# Mutations in a minibinder against a TetR-family regulator

The target was a TetR-family transcriptional regulator from the Terrabacteria group.

Target sequence: MSNLTLNQVVRESITEALLRLMRNKEFGKIKIKEITDLAGVGRVSFYRNFGSKKEVVIQQLNEITKKWCCIHHDQLHGFKDYLPLLEELKPILVVLKMSNSTNLLYDYLYKSLLPKMDNPRKGYVLEMYAGMFFGIMNHWMRNGFKENQEELRDYLNCFDKYPLEKEIL

Starting binder sequence: SSPAEMAMRLAAKYGGASPEMAEAFYYLYKHVDKLQRMLDSGEASQMDIDLTYEKIEDLLEFIKENIPESADDMDELLELVRATQ

The predicted pose of the binder on its target:
């Protein structure tokens, strides 16, 4: 109990420090020394707890997503039932945009979350949903998070009725 | 010799300075070895490769901070790591 609790505090301190640095600095330019200094932990504590700066962010995305999905499990029947998760993710998405590291969202969805879904016969469908969520979140970030959840839902409702030829060609 | 073999030799030479230095050399070896596997496989993204180089550089700097007489050896290992791309 106490070792797990202490490790969790250290991991949370490192995560908070990295996310604070990302508000003011490009992700690639943040040094591990800066993270551990701000977190108030020894240098080797970073390596003991994380494989990389990228892993810190990926684990935070996963923690938010899994906690939210666990709470709402019985209410998740279709794609649009996941849209409120975007509000839970918004604080970290803001930080990803500020640090020029929105590619970490792609890495989370396609290289961390998707491979843990066990059904090769559903591979195309799962990849399609990951692509849809990435596209929605990425556009929302580029758009400055202007749309609220009701507006996003309304835009997505029009997609089913949206002939590609009429709008793109 | 390979960068991983050199990292092991340097761990033997300097790692006994403290338990913290032994741990730092352990992670150094792991990341040097991981970098080699990433380069050999060709499947790792450039970002993941760059992050692995960063970890190696940080650990080498940390060792030099704690064992200043190791600086030439740490610089030599870094040059070997970069030369084996």

All structures and binding effects described here were computed, not measured.

## Leucine in place of Phe62

Leucine in place of the binder's Phe62 was predicted to impair binding severely. The phenylalanine, on helix 3, had rested against target Arg43, whereas the variant could not be placed reliably on the target. The starting design remained the baseline.

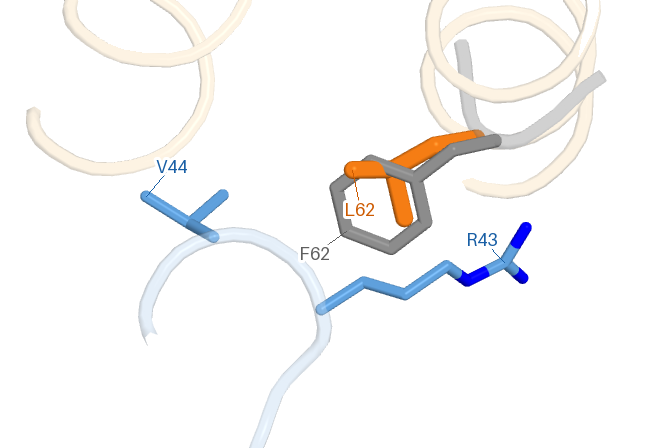
Leucine (orange) in place of Phe62 (gray), with target Arg43 and Val44 in blue. Only one of the repeated predictions is pictured each time, with dashes for its possible hydrogen bonds; the text counts only contacts that most of the models share.

## Aspartate in place of Glu20, valine of Ala24, glutamate of Asp58

Predicted affinity fell with aspartate in place of Glu20, valine in place of Ala24 and glutamate in place of Asp58. Binder Asp58 had formed a salt bridge with target Arg43 and a hydrogen bond with target Tyr47; the longer glutamate kept only the packing against target Ile32. Contacts at positions 20 and 24 were unchanged, but the binder shifted and its Asp48 lost a salt bridge to target Lys54. Position 58 was a plausible, though not isolated, cause.

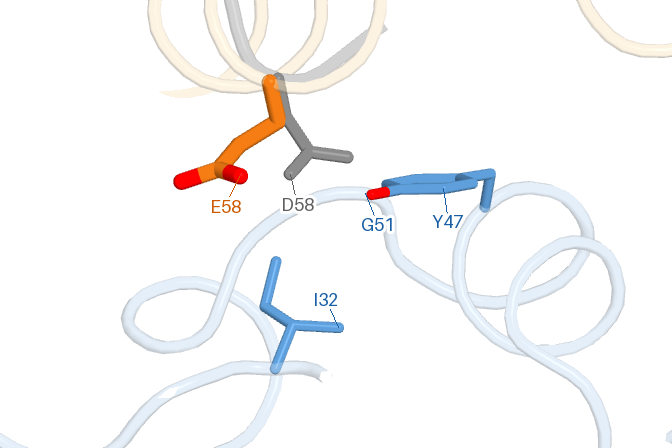
Glutamate in place of Asp58 near target Ile32, Tyr47 and Gly51, with the old binder laid onto the new pose.

## Glutamine in place of Glu20 and Glu54, alanine of Met47

A variant with glutamine in place of both Glu20 and Glu54 and alanine in place of Met47 was expected to be a much weaker binder. On the target, Val44 had contacted binder Glu20, Phe27 and Leu104 had met Met47, and Lys53 had paired with Glu54. No dependable complex emerged, and the effects of lost charge and lost bulk could not be separated.

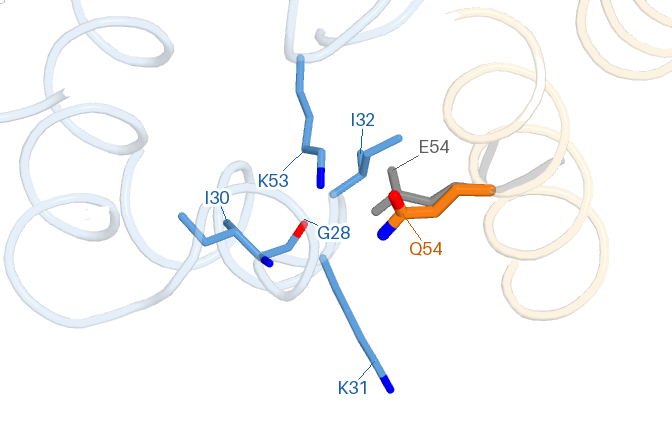
Glutamine in place of Glu54, overlaid on the baseline pose near target Lys31 and Lys53.

## Leucine in place of Glu54

With leucine in place of Glu54, the design was predicted to bind more weakly. Leucine could not keep the salt bridge to target Lys53, and the binding mode became uncertain. A hydrophobic side chain may have been a poor match for the target's nearby lysines.

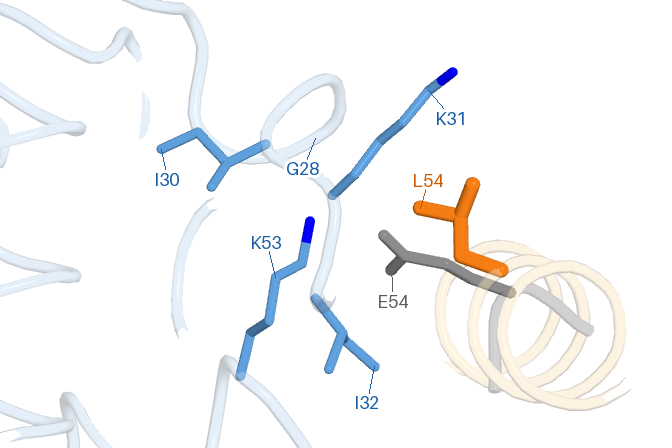
Leucine in place of Glu54, with target Lys31, Ile32 and Lys53.

## Leucine in place of Tyr27

Leucine in place of Tyr27 made predicted affinity fall sharply. This tyrosine on binder helix 2 had packed against target Tyr47, and the variant had no well-defined position. Leucine was perhaps too short to reproduce the contact between the rings.

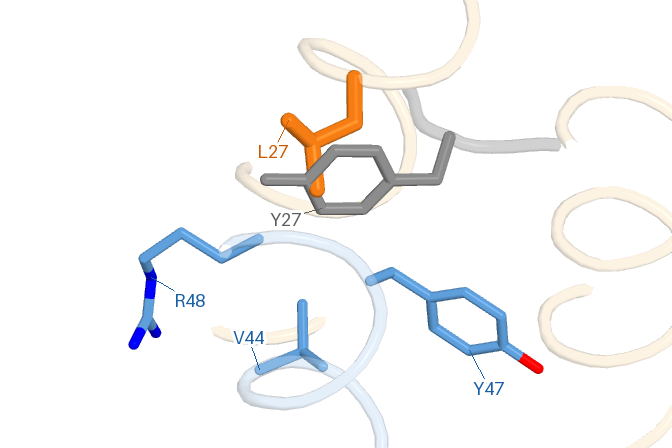
Leucine in place of Tyr27, with target Val44, Tyr47 and Arg48.

## Methionine in place of Glu20, valine of Glu54, glutamate of Asp58

Methionine in place of Glu20, valine in place of Glu54 and glutamate in place of Asp58 were together predicted to impair binding greatly. The original residues had engaged target Val44, Lys53 and Arg43, respectively, the latter two through salt bridges. Without a trustworthy model of the variant, no single mutation could be blamed.

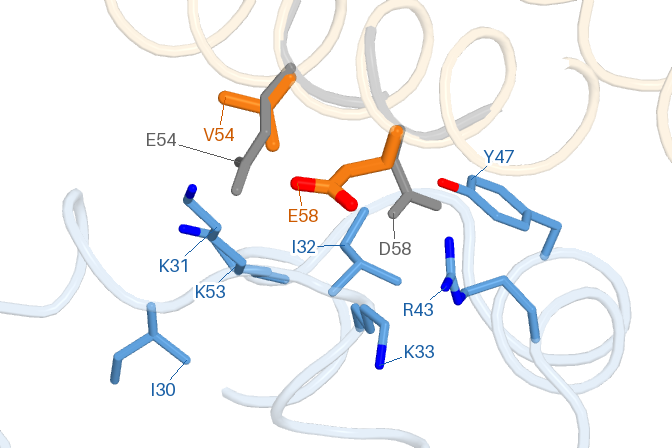
Glutamate in place of Asp58 and valine in place of Glu54, overlaid on the baseline pose near target Arg43, Tyr47 and Lys53.

## Glutamate in place of Ser45, tryptophan of Glu54 and Leu59

The variant carrying glutamate in place of Ser45 and tryptophan in place of both Glu54 and Leu59 was predicted to bind far more weakly. Binder Ser45, in a loop, had made no steady contact, while Glu54 and Leu59 had met target Lys53 and Tyr47. The large rings may have crowded the interface, although the variant's placement was unresolved.

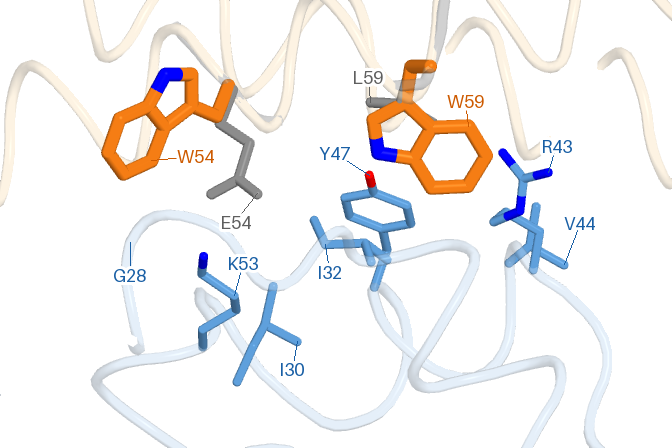
Tryptophan in place of Glu54 and Leu59, overlaid on the baseline pose near target Tyr47 and Lys53.

## Aspartate in place of Glu54

Aspartate in place of Glu54 was predicted to improve binding, and this variant became the baseline. The shorter acid gave up the salt bridge and only grazed target Gly28 and Lys53, while binder Lys55 gained packing against target Ile32. The bridge therefore appeared dispensable, though the leucine result suggested that negative charge or polarity still helped here.

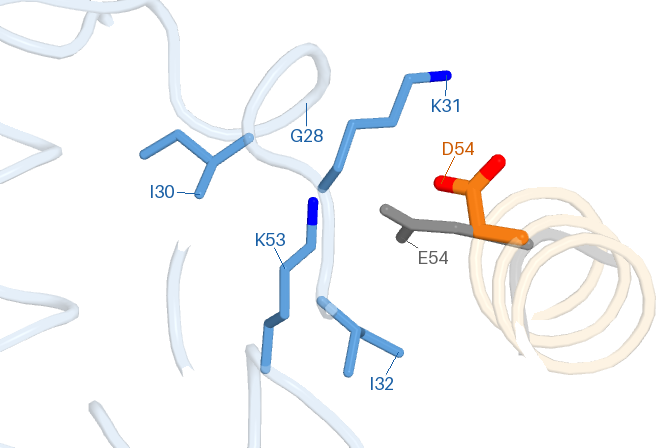
Aspartate in place of Glu54, with target Gly28, Ile32 and Lys53.

## Leucine in place of Glu23, glutamine of Lys55, isoleucine of Phe62

Combining leucine in place of Glu23, glutamine in place of Lys55 and isoleucine in place of Phe62 lowered predicted affinity. Position 23 lost its salt bridge to target Arg48, and position 55 traded packing against target Ile32 and Tyr47 for Ser52. Binder Glu20 took over the bridge and Ile62 reached target Tyr47, apparently without making up for the losses.

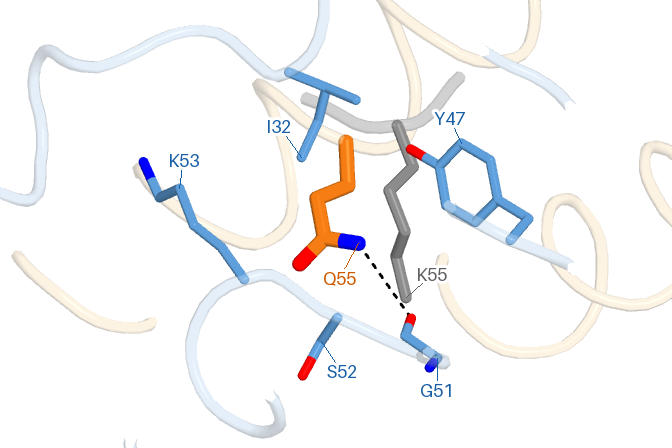
Glutamine in place of Lys55, with target Ile32, Tyr47, Gly51 and Ser52.

## Alanine in place of Leu59

With alanine in place of Leu59, the design was expected to be a far weaker binder. The leucine had lain against target Tyr47, and no convincing complex was found without it. With Lys55 and Phe62 as its neighbors on the binder helix, a methyl group may have left that tyrosine poorly covered.

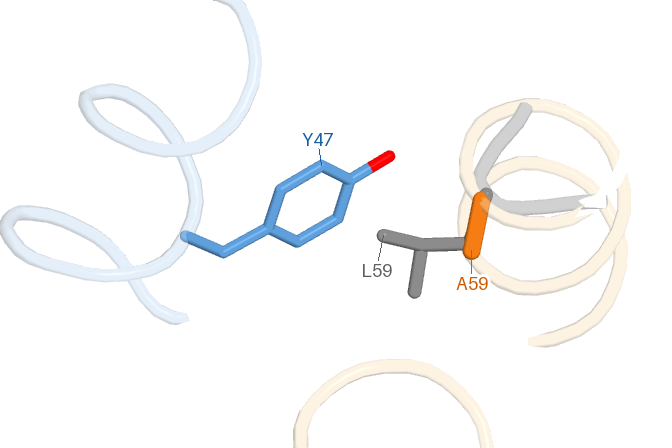
Alanine in place of Leu59, overlaid on the baseline pose beside target Tyr47.

## Leucine in place of Phe62, alongside Asp54

Leucine in place of Phe62, now in the baseline containing Asp54, was again predicted to impair binding severely. The ring had contacted target Arg43 and Val44, and the variant's position was doubtful. In this setting, leucine seemed unable to replace that packing.

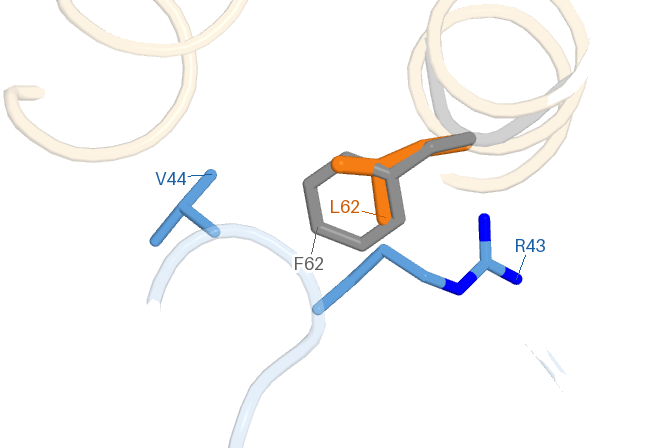
Leucine in place of Phe62, overlaid on the baseline pose near target Arg43 and Val44.

## Glutamine in place of Met38, phenylalanine of Lys55, leucine of Phe62

Predicted affinity rose with glutamine in place of Met38, phenylalanine in place of Lys55 and leucine in place of Phe62, and all three were carried forward. Binder Phe55 lacked lysine's hydrogen bond to the backbone of target Gly51, but extended its packing from target Ile32 and Tyr47 to Phe46, Gly51 and Ser52. Binder Leu62 retained contact with target Arg43, and neither residue at position 38 steadily touched the target. Broader hydrophobic packing at 55 may have made the previously unfavorable Leu62 acceptable, but no variant isolated that effect.

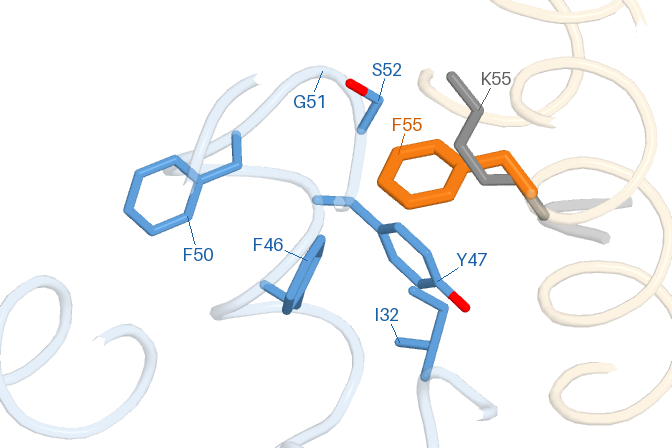
Phenylalanine in place of Lys55, with target Ile32, Phe46, Tyr47, Gly51 and Ser52.

## Alanine in place of Glu65

The variant with alanine in place of Glu65 was predicted to bind more weakly. Removing the carboxylate abolished a salt bridge to target Arg43, which probably outweighed a new hydrogen bond from binder His31 to the backbone of target Gly51.

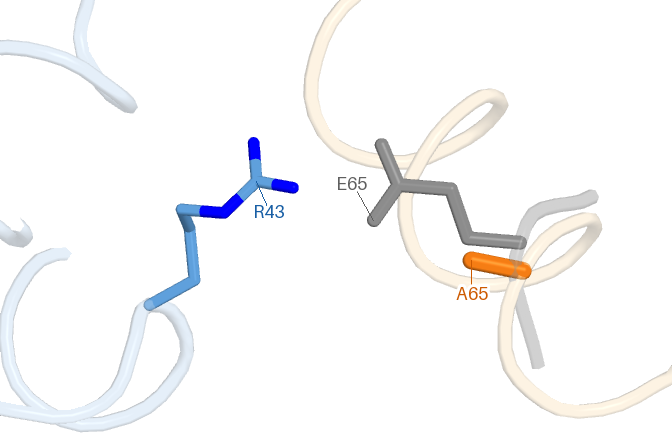
Alanine in place of Glu65, with target Arg43.

## Proline in place of Glu23

Proline in place of Glu23 caused a large fall in predicted affinity. Contact with target Val44 survived, but the salt bridge to target Arg48 disappeared, and binder Met47 left target Leu104. Lacking a backbone amide hydrogen, proline may also have destabilized helix 2.

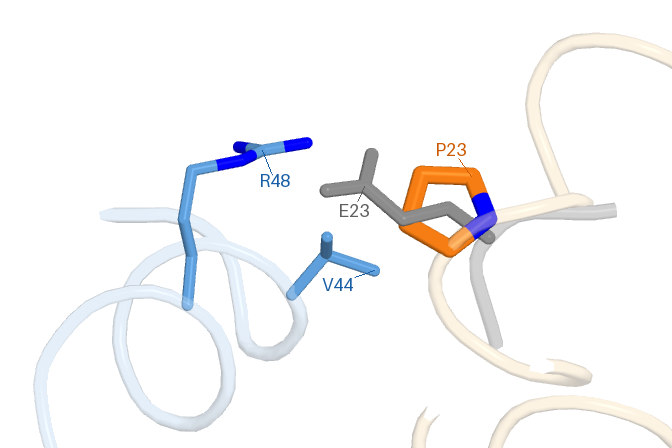
Proline in place of Glu23, with target Val44 and Arg48.

## Alanine in place of Leu59, alongside Phe55 and Leu62

In the updated baseline, alanine in place of Leu59 was predicted to improve binding greatly, and it was retained. Binder Ala59 still packed against target Tyr47 and added a backbone hydrogen bond to it. Binder Asp58 gained backbone hydrogen bonds to target Arg43 and Tyr47, and His31 bonded to the backbone of target Gly51, although Phe55 lost target Ser52.

The smaller side chain plausibly let helix 3 settle closer. Because the same mutation had been strongly unfavorable before Gln38, Phe55 and Leu62 entered the binder, its benefit evidently depended on one or more of them.

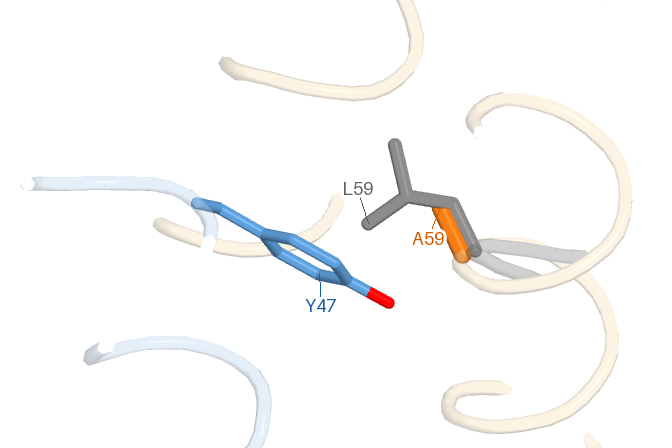
Alanine in place of Leu59, with target Tyr47.

## Methionine in place of Phe55

Methionine in place of Phe55 left predicted affinity essentially unchanged, and the baseline kept phenylalanine. Methionine covered the same target residues, Ile32, Phe46, Tyr47 and Gly51, and added Ser52. This suggested that the site favored hydrophobic bulk without requiring a ring.

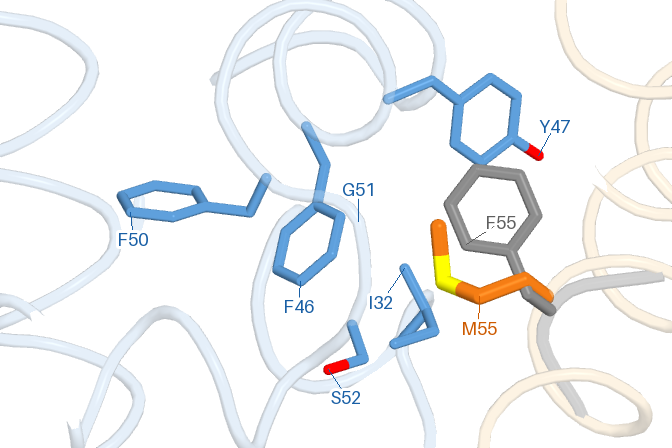
Methionine in place of Phe55, with target Ile32, Phe46, Tyr47, Gly51 and Ser52.

## Lysine in place of Glu23, phenylalanine of Tyr27, tyrosine of Phe55

With lysine in place of Glu23, phenylalanine in place of Tyr27 and tyrosine in place of Phe55, the variant was expected to be a much weaker binder. Binder Lys23 put a like charge beside target Arg48, ending the salt bridge, while Phe27 kept contact with target Tyr47. Binder Tyr55 left target Phe46, Tyr47 and Gly51 and hydrogen-bonded to the backbone of target Lys53. Charge repulsion and displaced packing may both have contributed.

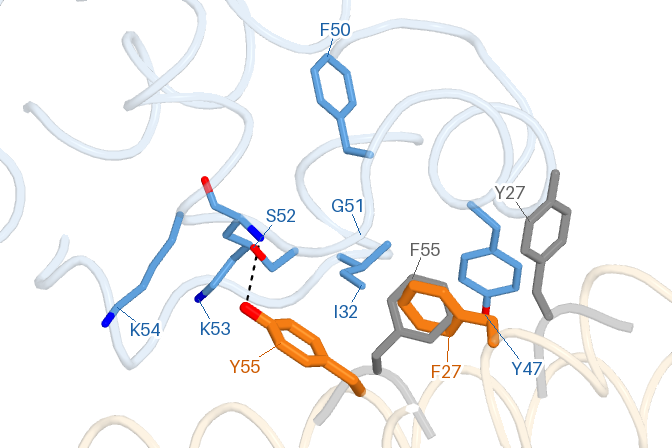
Tyrosine in place of Phe55 and phenylalanine in place of Tyr27, with target Ile32, Tyr47, Gly51 and Lys53.

## Final design and target preferences

The best design carried glutamine in place of Met38, aspartate in place of Glu54, phenylalanine in place of Lys55, alanine in place of Leu59 and leucine in place of Phe62. It was predicted to bind far more tightly than the starting design, through a confidently modelled interface.

Final binder sequence: SSPAEMAMRLAAKYGGASPEMAEAFYYLYKHVDKLQRQLDSGEASQMDIDLTYDFIEDALELIKENIPESADDMDELLELVRATQ

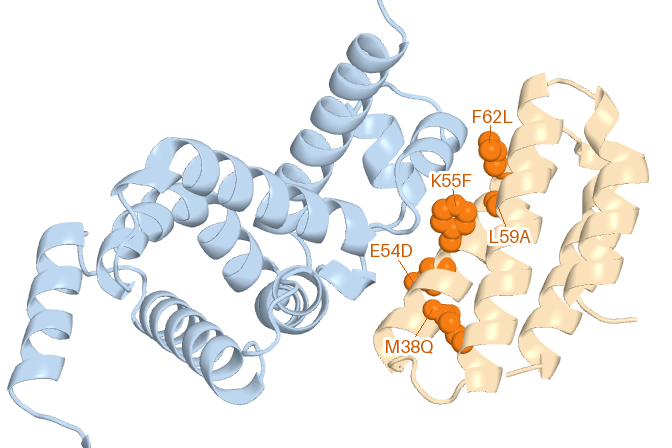
The final complex, with the target pale blue, the binder pale orange and the mutated side chains as orange spheres.

The predictions favored a binder fitted closely around target Tyr47, with tyrosine at 27, phenylalanine or methionine at 55 and aspartate at 58. Alanine was preferred at 59, but only alongside Gln38, Phe55 and Leu62. Around this core, they favored acids facing the target's basic residues: binder Glu23 at target Arg48, Asp58 and Glu65 at target Arg43, and the short Asp54 near target Lys53. Binder Met47, Asp48 and Leu51 made further contacts but were never varied individually.

The predictions argued against proline at 23, leucine at 27 or 54, loss of the acid at 65, and smaller side chains at 59 or 62 while position 55 was still lysine. Lysine at 23, tyrosine at 55 and glutamate at 58 also looked unfavorable, although each appeared only with other mutations.